A helical minibinder against a Lactococcus DUF4145 protein

The target is a DUF4145 domain-containing protein from Lactococcus: MHFKTIRASNSNYTIEIPDTCPHCGKNMESEQINDVYDRVAKTVALIFRCSINDCHKYFILEYSVNKTTVDTIASFGQLIQYSYNGFQEPAISENIKNLSPVFSETFVEASIAEAKKLTNISGIAYRKAFEFLVKDFASYQNQEKIEEIRTNSLNNVIDMFYKDMPMIKDLLHITRRIGNDETHYYREFTDIDIKDLKKLIYNFSLYINMILDIKEFSQKTN

The starting binder has 84 residues: MSREEESIETLRRAADQIMAAVRAFERLAREGGDEEMIRLAINSLIDELEFVIRAIERYDDEELRRLARELRRMLRRLRRRRRR

Folding the sequences together gives this model.
Amino acid sequence: MHFKTIRASNSNYTIEIPDTCPHCGKNMESEQINDVYDRVAKTVALIFRCSINDCHKYFILEYSVNKTTVDTIASFGQLIQYSYNGFQEPAISENIKNLSPVFSETFVEASIAEAKKLTNISGIAYRKAFEFLVKDFASYQNQEKIEEIRTNSLNNVIDMFYKDMPMIKDLLHITRRIGNDETHYYREFTDIDIKDLKKLIYNFSLYINMILDIKEFSQKTN
Amino acid sequence: MSREEESIETLRRAADQIMAAVRAFERLAREGGDEEMIRLAINSLIDELEFVIRAIERYDDEELRRLARELRRMLRRLRRRRRR
């Protein structure tokens, strides 16, 4: 978020403008397209367009304003919370995107749901993304067993295909238990649960990325 | 210029404009200007002062902290007068 003085509806406003697009989550310079002032509600609505070539979507931000009787002073506008979600695109390495496109898609969807305060939906989506990543890496390491991995439970995949890596296996079981459907049938996902899931998934992705980098460099040296 | 530097400059300009306007209306009050119009204008400026002070205080900048202290003194002075 950054402060800027802008002109709208024949008045100057000092307002806080987001640095990221609510649709694509990228840092961008938004283009102000149009504006509407509501005298009764004392609000100004600003229409912006994302500057990212692959996005270019429109979004509206609403501000509560107190117009002054002093023409030389810009009115201060306060962003109305419901008009902006604050979505930020999660960092996912190219190695992970190539390994598991479905993880990457689901993880982004989970982060959009999180930004919208849909905590239970977000938690379910992060758990599902985790399952895709675990199974897709196991399949990468065991290409002859892809069907066995695809049809097996997450618990069994972890026990069978991560047994020779006991610290990683423990990480994966901790992550699995935090995201377990039966646990969250009786208890809603909290912001702490989401934070813990994201951290553990990120740590697992770092491990995978290191393995993939080592394999790539070994192929170059041979 | 960074986004943060631009924001700091924008808020500093807004604060300077509000301070200048308050001083101008205080001078008009001493010179026998329209009391009701001046009261309405000053009440509007009090609202703008509150927003600018809160926005400035979110930044860890020594110049802005000094400016916020000056603005808070002005706000307290204006509120005492309004209570009268």

The site combines two aromatic strand residues of the target, F3 and F76, with its loop from T68 to S75 and its acidic E16, D19 and E29. The binder's first helix sets S7, T10 and L11 against target F3 and pairs R3 with target D19 and E29. Its second helix covers target F76 and pairs R58 with target E16.

All structures and binding changes here are computed, and none is confirmed by measurement. Each mutant is made from the parent sequence, the best design so far. Residues belong to the binder unless labelled as the target's.

Relative to the parent sequence, E48T is predicted to make the interaction stronger. In the second helix, the glutamate lies against target T68, S75 and F76 and hydrogen-bonds to the F76 backbone. Threonine touches target I73 instead, while S44 and the L40 backbone gain hydrogen bonds to target T69. A shorter, uncharged residue may let the helix settle against the loop. The swap is kept.

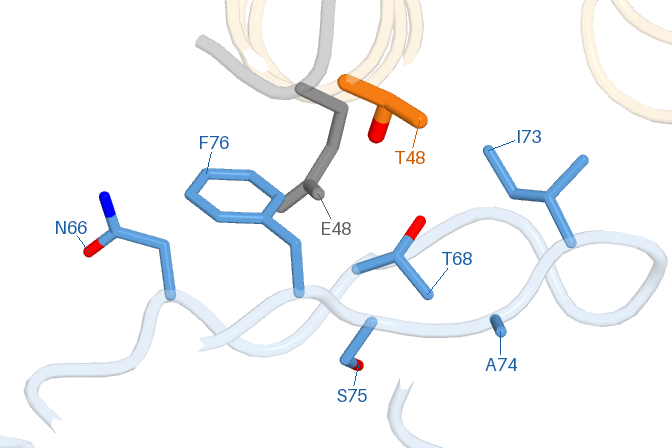
E48T near target T68, I73 and F76, with the old side chain gray, the new one orange and target residues blue. In every panel, a dashed line is a polar contact in that particular model; the description keeps to bonds found in a majority of the models.

After A55Q+R58K+Y59F, the binder is expected to bind far more loosely. All three original residues, around the end of the second helix, touch target F3. The mutant has no reliable bound structure, so crowding of that ring by the larger, polar glutamine is only a possibility.

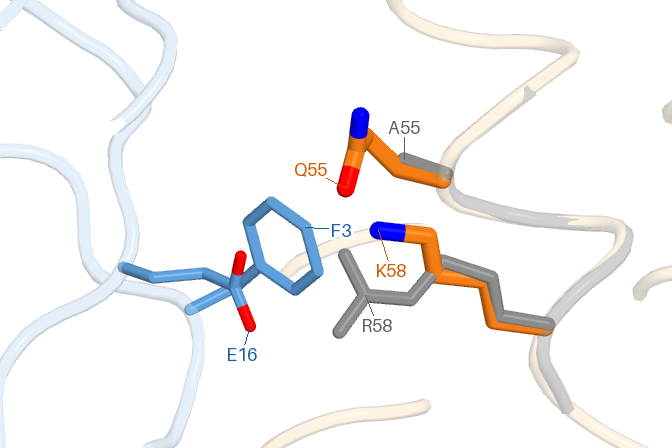
R58K and A55Q overlaid on the parent pose, beside target F3 and E16.

There is reason to expect that D47A+T48A+R58S makes binding much weaker. In the parent sequence, D47 meets target F76, T48 meets target I73, and R58 forms the salt bridge to target E16. Serine cannot replace that charge, a plausible cost, although the mutant's placement is uncertain.

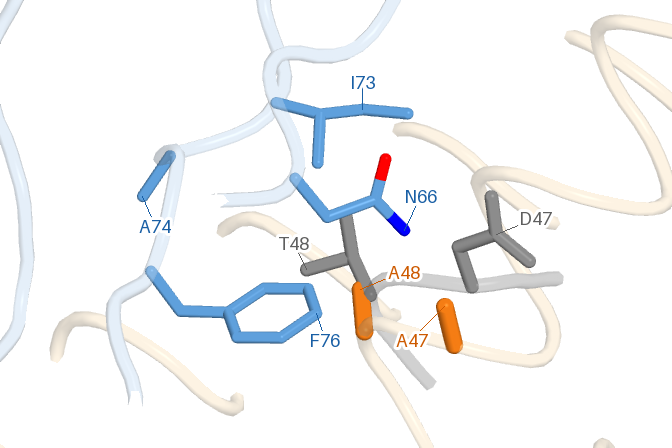
T48A and D47A beside target N66, I73 and F76.

Once A41Q is introduced, the modelled interaction weakens. This second-helix alanine grazes target T69 and V70, and glutamine grazes only T69. Some packing appears elsewhere, but L40 loses its hydrogen bond to target T69 and L45 leaves target V70, suggesting that the added bulk disturbs the fit against the loop.

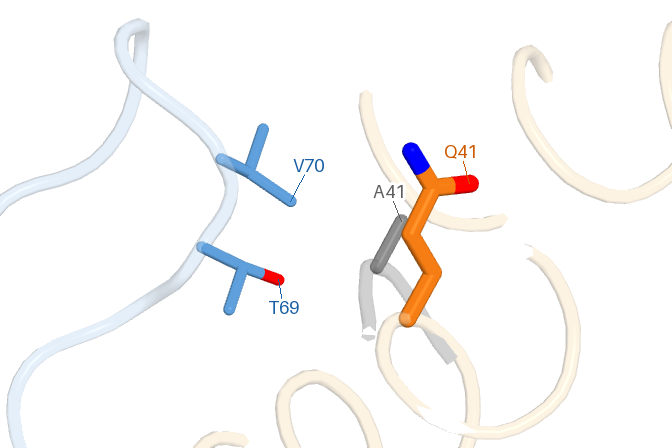
A41Q beside target T69 and V70.

Compared with the parent sequence, E6N+L11S+Y59L makes the predicted interaction far weaker. E6 only skims the target, whereas L11 and Y59 both rest on target F3. Thinning the hydrophobic cover of that ring may be responsible, but there is no dependable model of the new contacts.

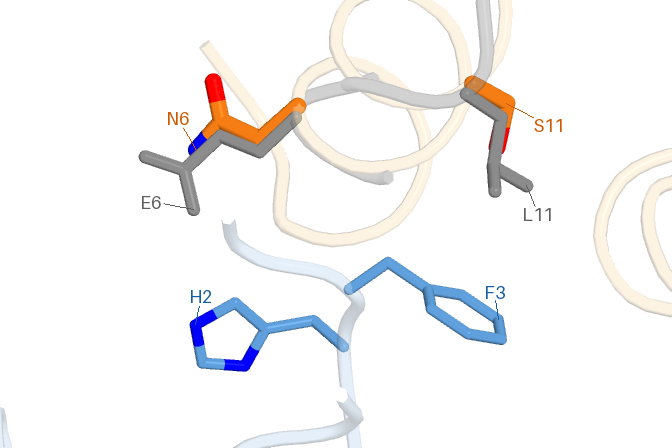
E6N and L11S overlaid on the parent pose, beside target H2 and F3.

After T48A+F51W+M74A, the binder is predicted to bind tighter. Tryptophan keeps the phenylalanine's partners, target F3, T14 and F76, and its broader ring may fill the space among them better. A48 only brushes target I73 and F76, and position 74, in the third helix, makes no lasting contact before or after. No single swap can take the credit, and all three are carried forward.

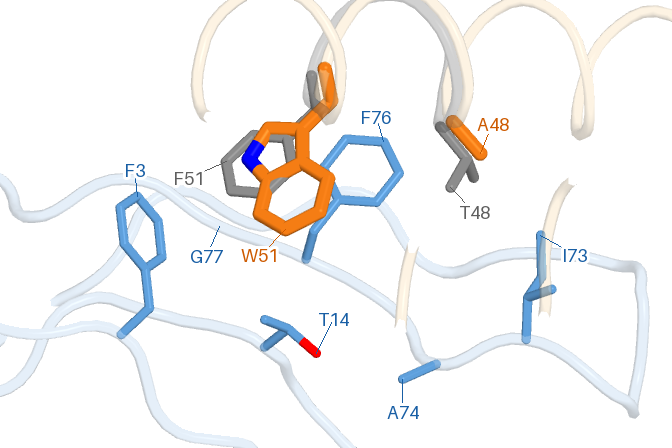
F51W and T48A among target F3, T14, I73 and F76.

R58K on its own can be expected to make binding weaker. Lysine retains both the packing against target F3 and the salt bridge to target E16, so the contacts do not explain the loss. Arginine's flat guanidinium group may suit this aromatic and acidic pair better.

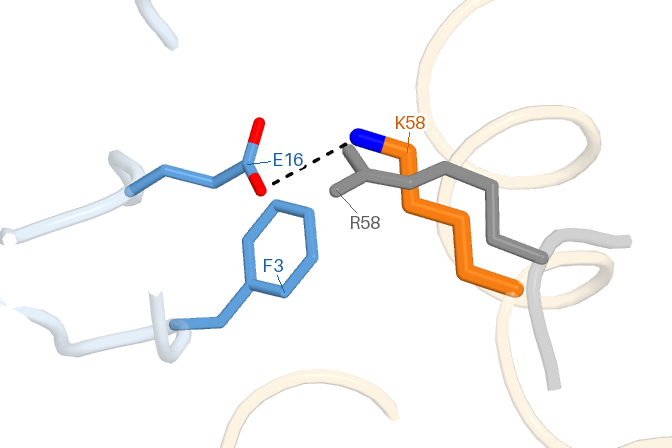
R58K beside target F3 and E16.

Once E6L+I18L+A48S is introduced, the computed interaction weakens sharply. In the parent sequence, I18 rests on target I73, A48 lies near target I73 and F76, and E6 is peripheral. Altered branching or a new hydroxyl could upset this nonpolar patch, but the mutant cannot be placed reliably enough to tell.

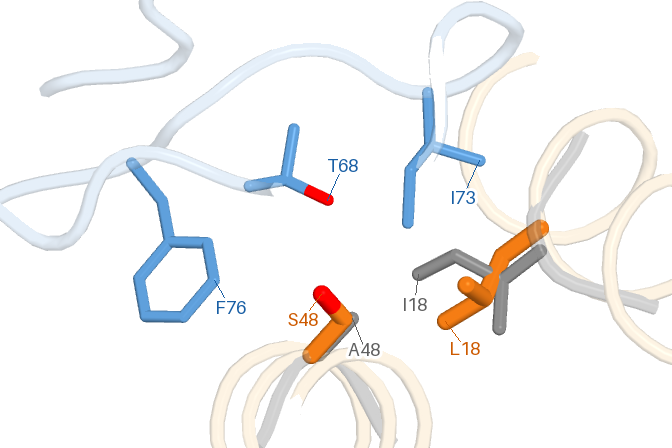
A48S and I18L overlaid on the parent pose, beside target T68, I73 and F76.

Relative to the parent sequence, A14Y+I18N+S44E is predicted to make the interaction stronger. In the first helix, A14 has no steady partner, but tyrosine reaches target T14, A74, S75 and F76 and hydrogen-bonds to the backbone of target A74. N18 bonds to that backbone too, replacing isoleucine's contact with target I73. In the second helix, E44 keeps serine's bond to the target T69 backbone and adds bonds to the T69 side chain and the backbone of target V70. Q17 also gains a bond to the target T72 backbone. Satisfying the loop's exposed peptide groups probably outweighs the contacts lost at T10, L40 and L45. This mutant becomes the parent sequence.

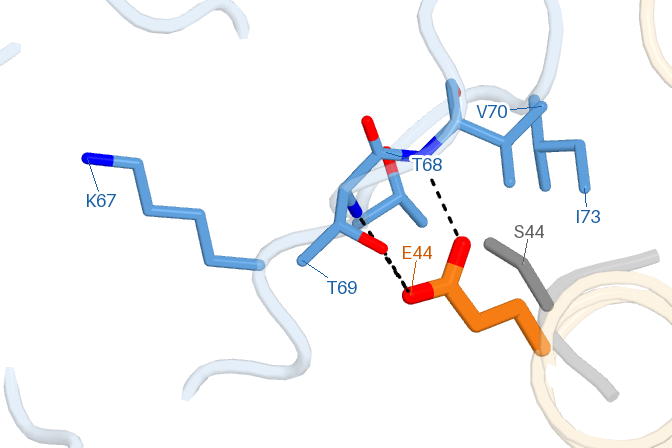
S44E beside target T68, T69, V70 and I73.

After L40E+W51M+Y59L, the binder is expected to bind much more loosely. E40 turns a marginal contact into a salt bridge with target K67 and a hydrogen bond with target T69. However, M51 loses tryptophan's contacts with target F3, T14 and Q78, lying against target V65, N66 and F76, and L59 scarcely reaches target F3. The new polar contacts apparently cannot repay the lost aromatic packing.

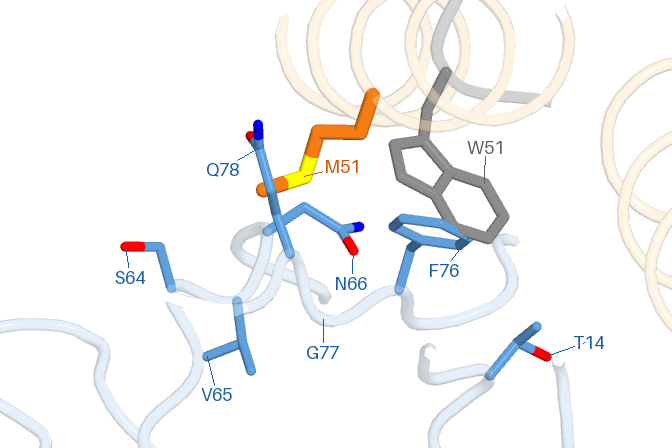
W51M among target T14, V65, N66, F76 and Q78.

There is reason to expect that N18Y+A48L+W51S makes binding far weaker. It removes the amide that bonds to target A74, adds bulk beside target I73 and F76, and strips away the ring that spans target F3 and F76. Any of these could matter, and no trustworthy pose emerges.

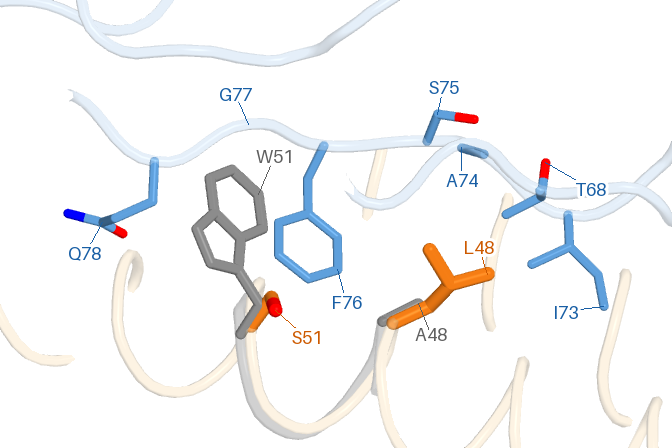
W51S and A48L overlaid on the parent pose, beside target I73, F76 and Q78.

With R3P+A21G+R58K in place, the modelled interaction weakens. Proline still touches target H2 but gives up the salt bridges to target D19 and E29, and glycine loses most of alanine's contact with target T72. K58 keeps arginine's partners, yet that swap is already unfavorable alone, so the cost of the other two is unclear.

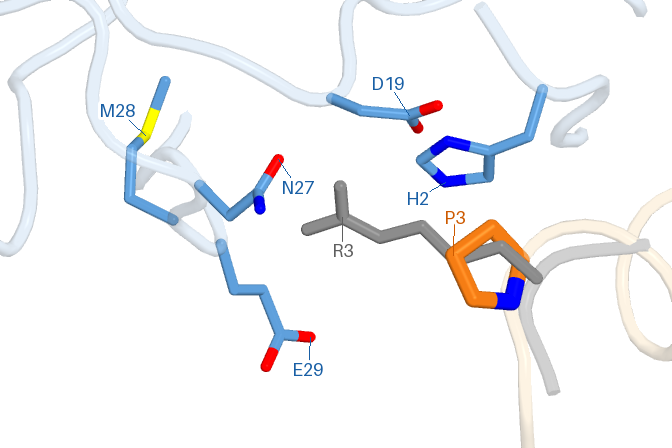
R3P beside target H2, D19 and E29.

Against the parent sequence, R3D+L11M+L45K makes the predicted interaction much weaker. Aspartate would face the target's acidic D19 and E29, methionine changes the packing at target F3, and lysine puts a charge where leucine meets target I73. Charge mismatch is a reasonable inference, though the bound arrangement is unresolved.

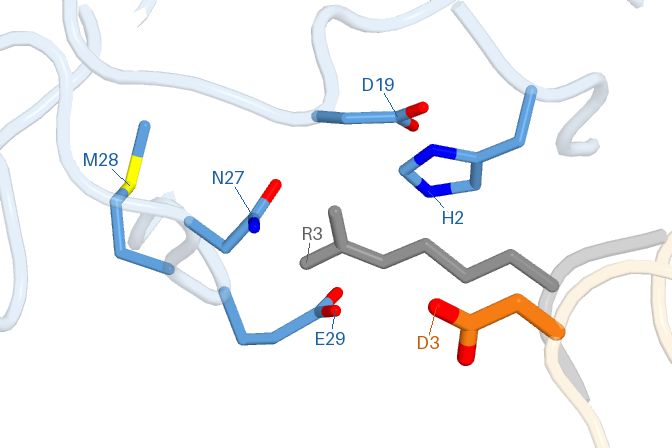
R3D overlaid on the parent pose, beside target H2, D19 and E29.

After R13T, the binder is predicted to bind about as before. Neither residue at this first-helix position holds a contact with the target. The hydrogen bonds from Q17 to target T72 and from W51 to target Q78 drop out, which suggests that they contribute little. The swap is not kept.

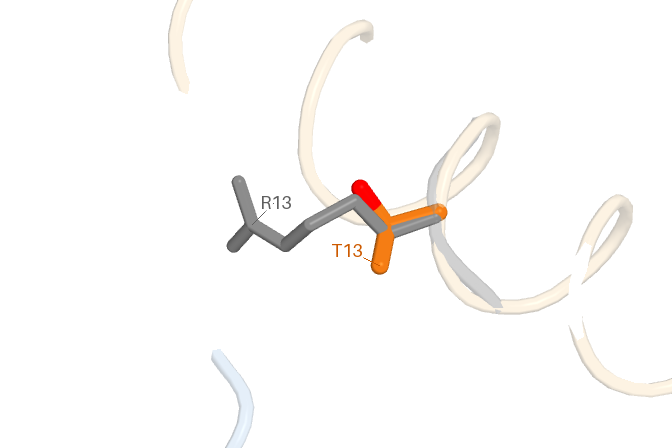
R13T, with no target residue near enough to be drawn.

E6K+E44D+A55I can be expected to make binding far weaker. The shorter aspartate still bonds to target T69 but no longer reaches target V70 or I73, and Q17 and N18 lose their bonds to the same loop. Position 6 loses its faint contacts, while I55 touches target F3 as alanine does. A poorer hold on the loop is a likely cause, though the swaps are not tested separately.

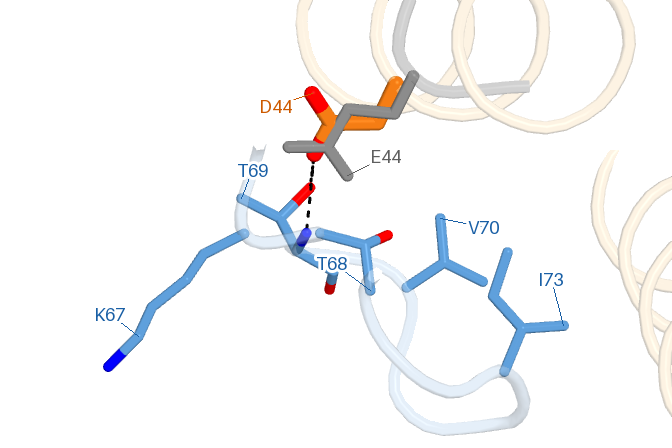
E44D beside target T68, T69, V70 and I73.

Once E4R+D47A+Y59F is introduced, the computed interaction persists essentially unaltered. Position 4 stays off the interface, and A47 rests on target F76, which aspartate only grazes. F59 keeps the contact with target F3, suggesting that the tyrosine hydroxyl is dispensable. The parent sequence stands.

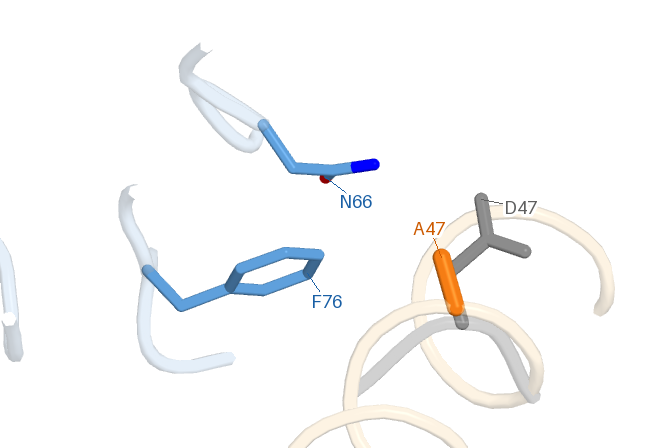
D47A beside target N66 and F76.

The best design overall carries A14Y+I18N+S44E+E48A+F51W+M74A. Its interface is confidently modelled, and it is predicted to bind far better than the starting binder: MSREEESIETLRRYADQNMAAVRAFERLAREGGDEEMIRLAINELIDALEWVIRAIERYDDEELRRLARELRRALRRLRRRRRR

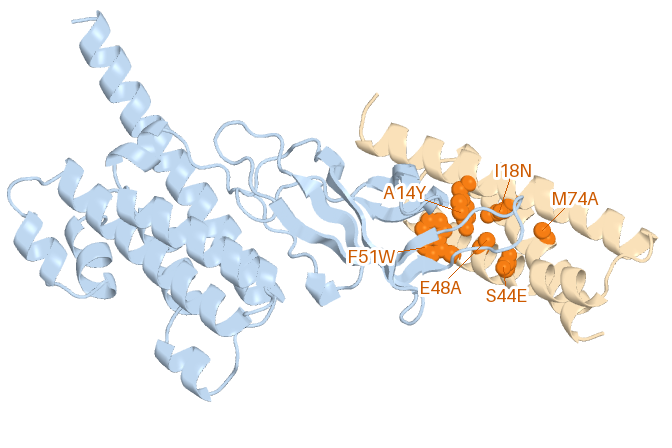
The final complex, with the target pale blue, the binder pale orange and the side chains that differ from the start as orange spheres.

The predictions favor a binder that covers target F3 and F76 with hydrophobic surface and offers hydrogen bonds to the backbone of the target loop from T69 to A74. The cover comes from large aromatics at 14 and 51, leucine at 11, and tyrosine or phenylalanine at 59. The loop is held by a long carboxylate at 44 and an amide at 18, with leucine at 45 and small residues at 41 and 48. Arginines at 3 and 58 complement the target's acids.

The predictions disfavor lysine at 58, glutamine at 41 and glutamate at 48. On the less direct evidence of combined swaps, they also disfavor removing the rings at 51 and 59, shortening the side chain at 44, making 11 or 45 polar, and placing an acid at 3.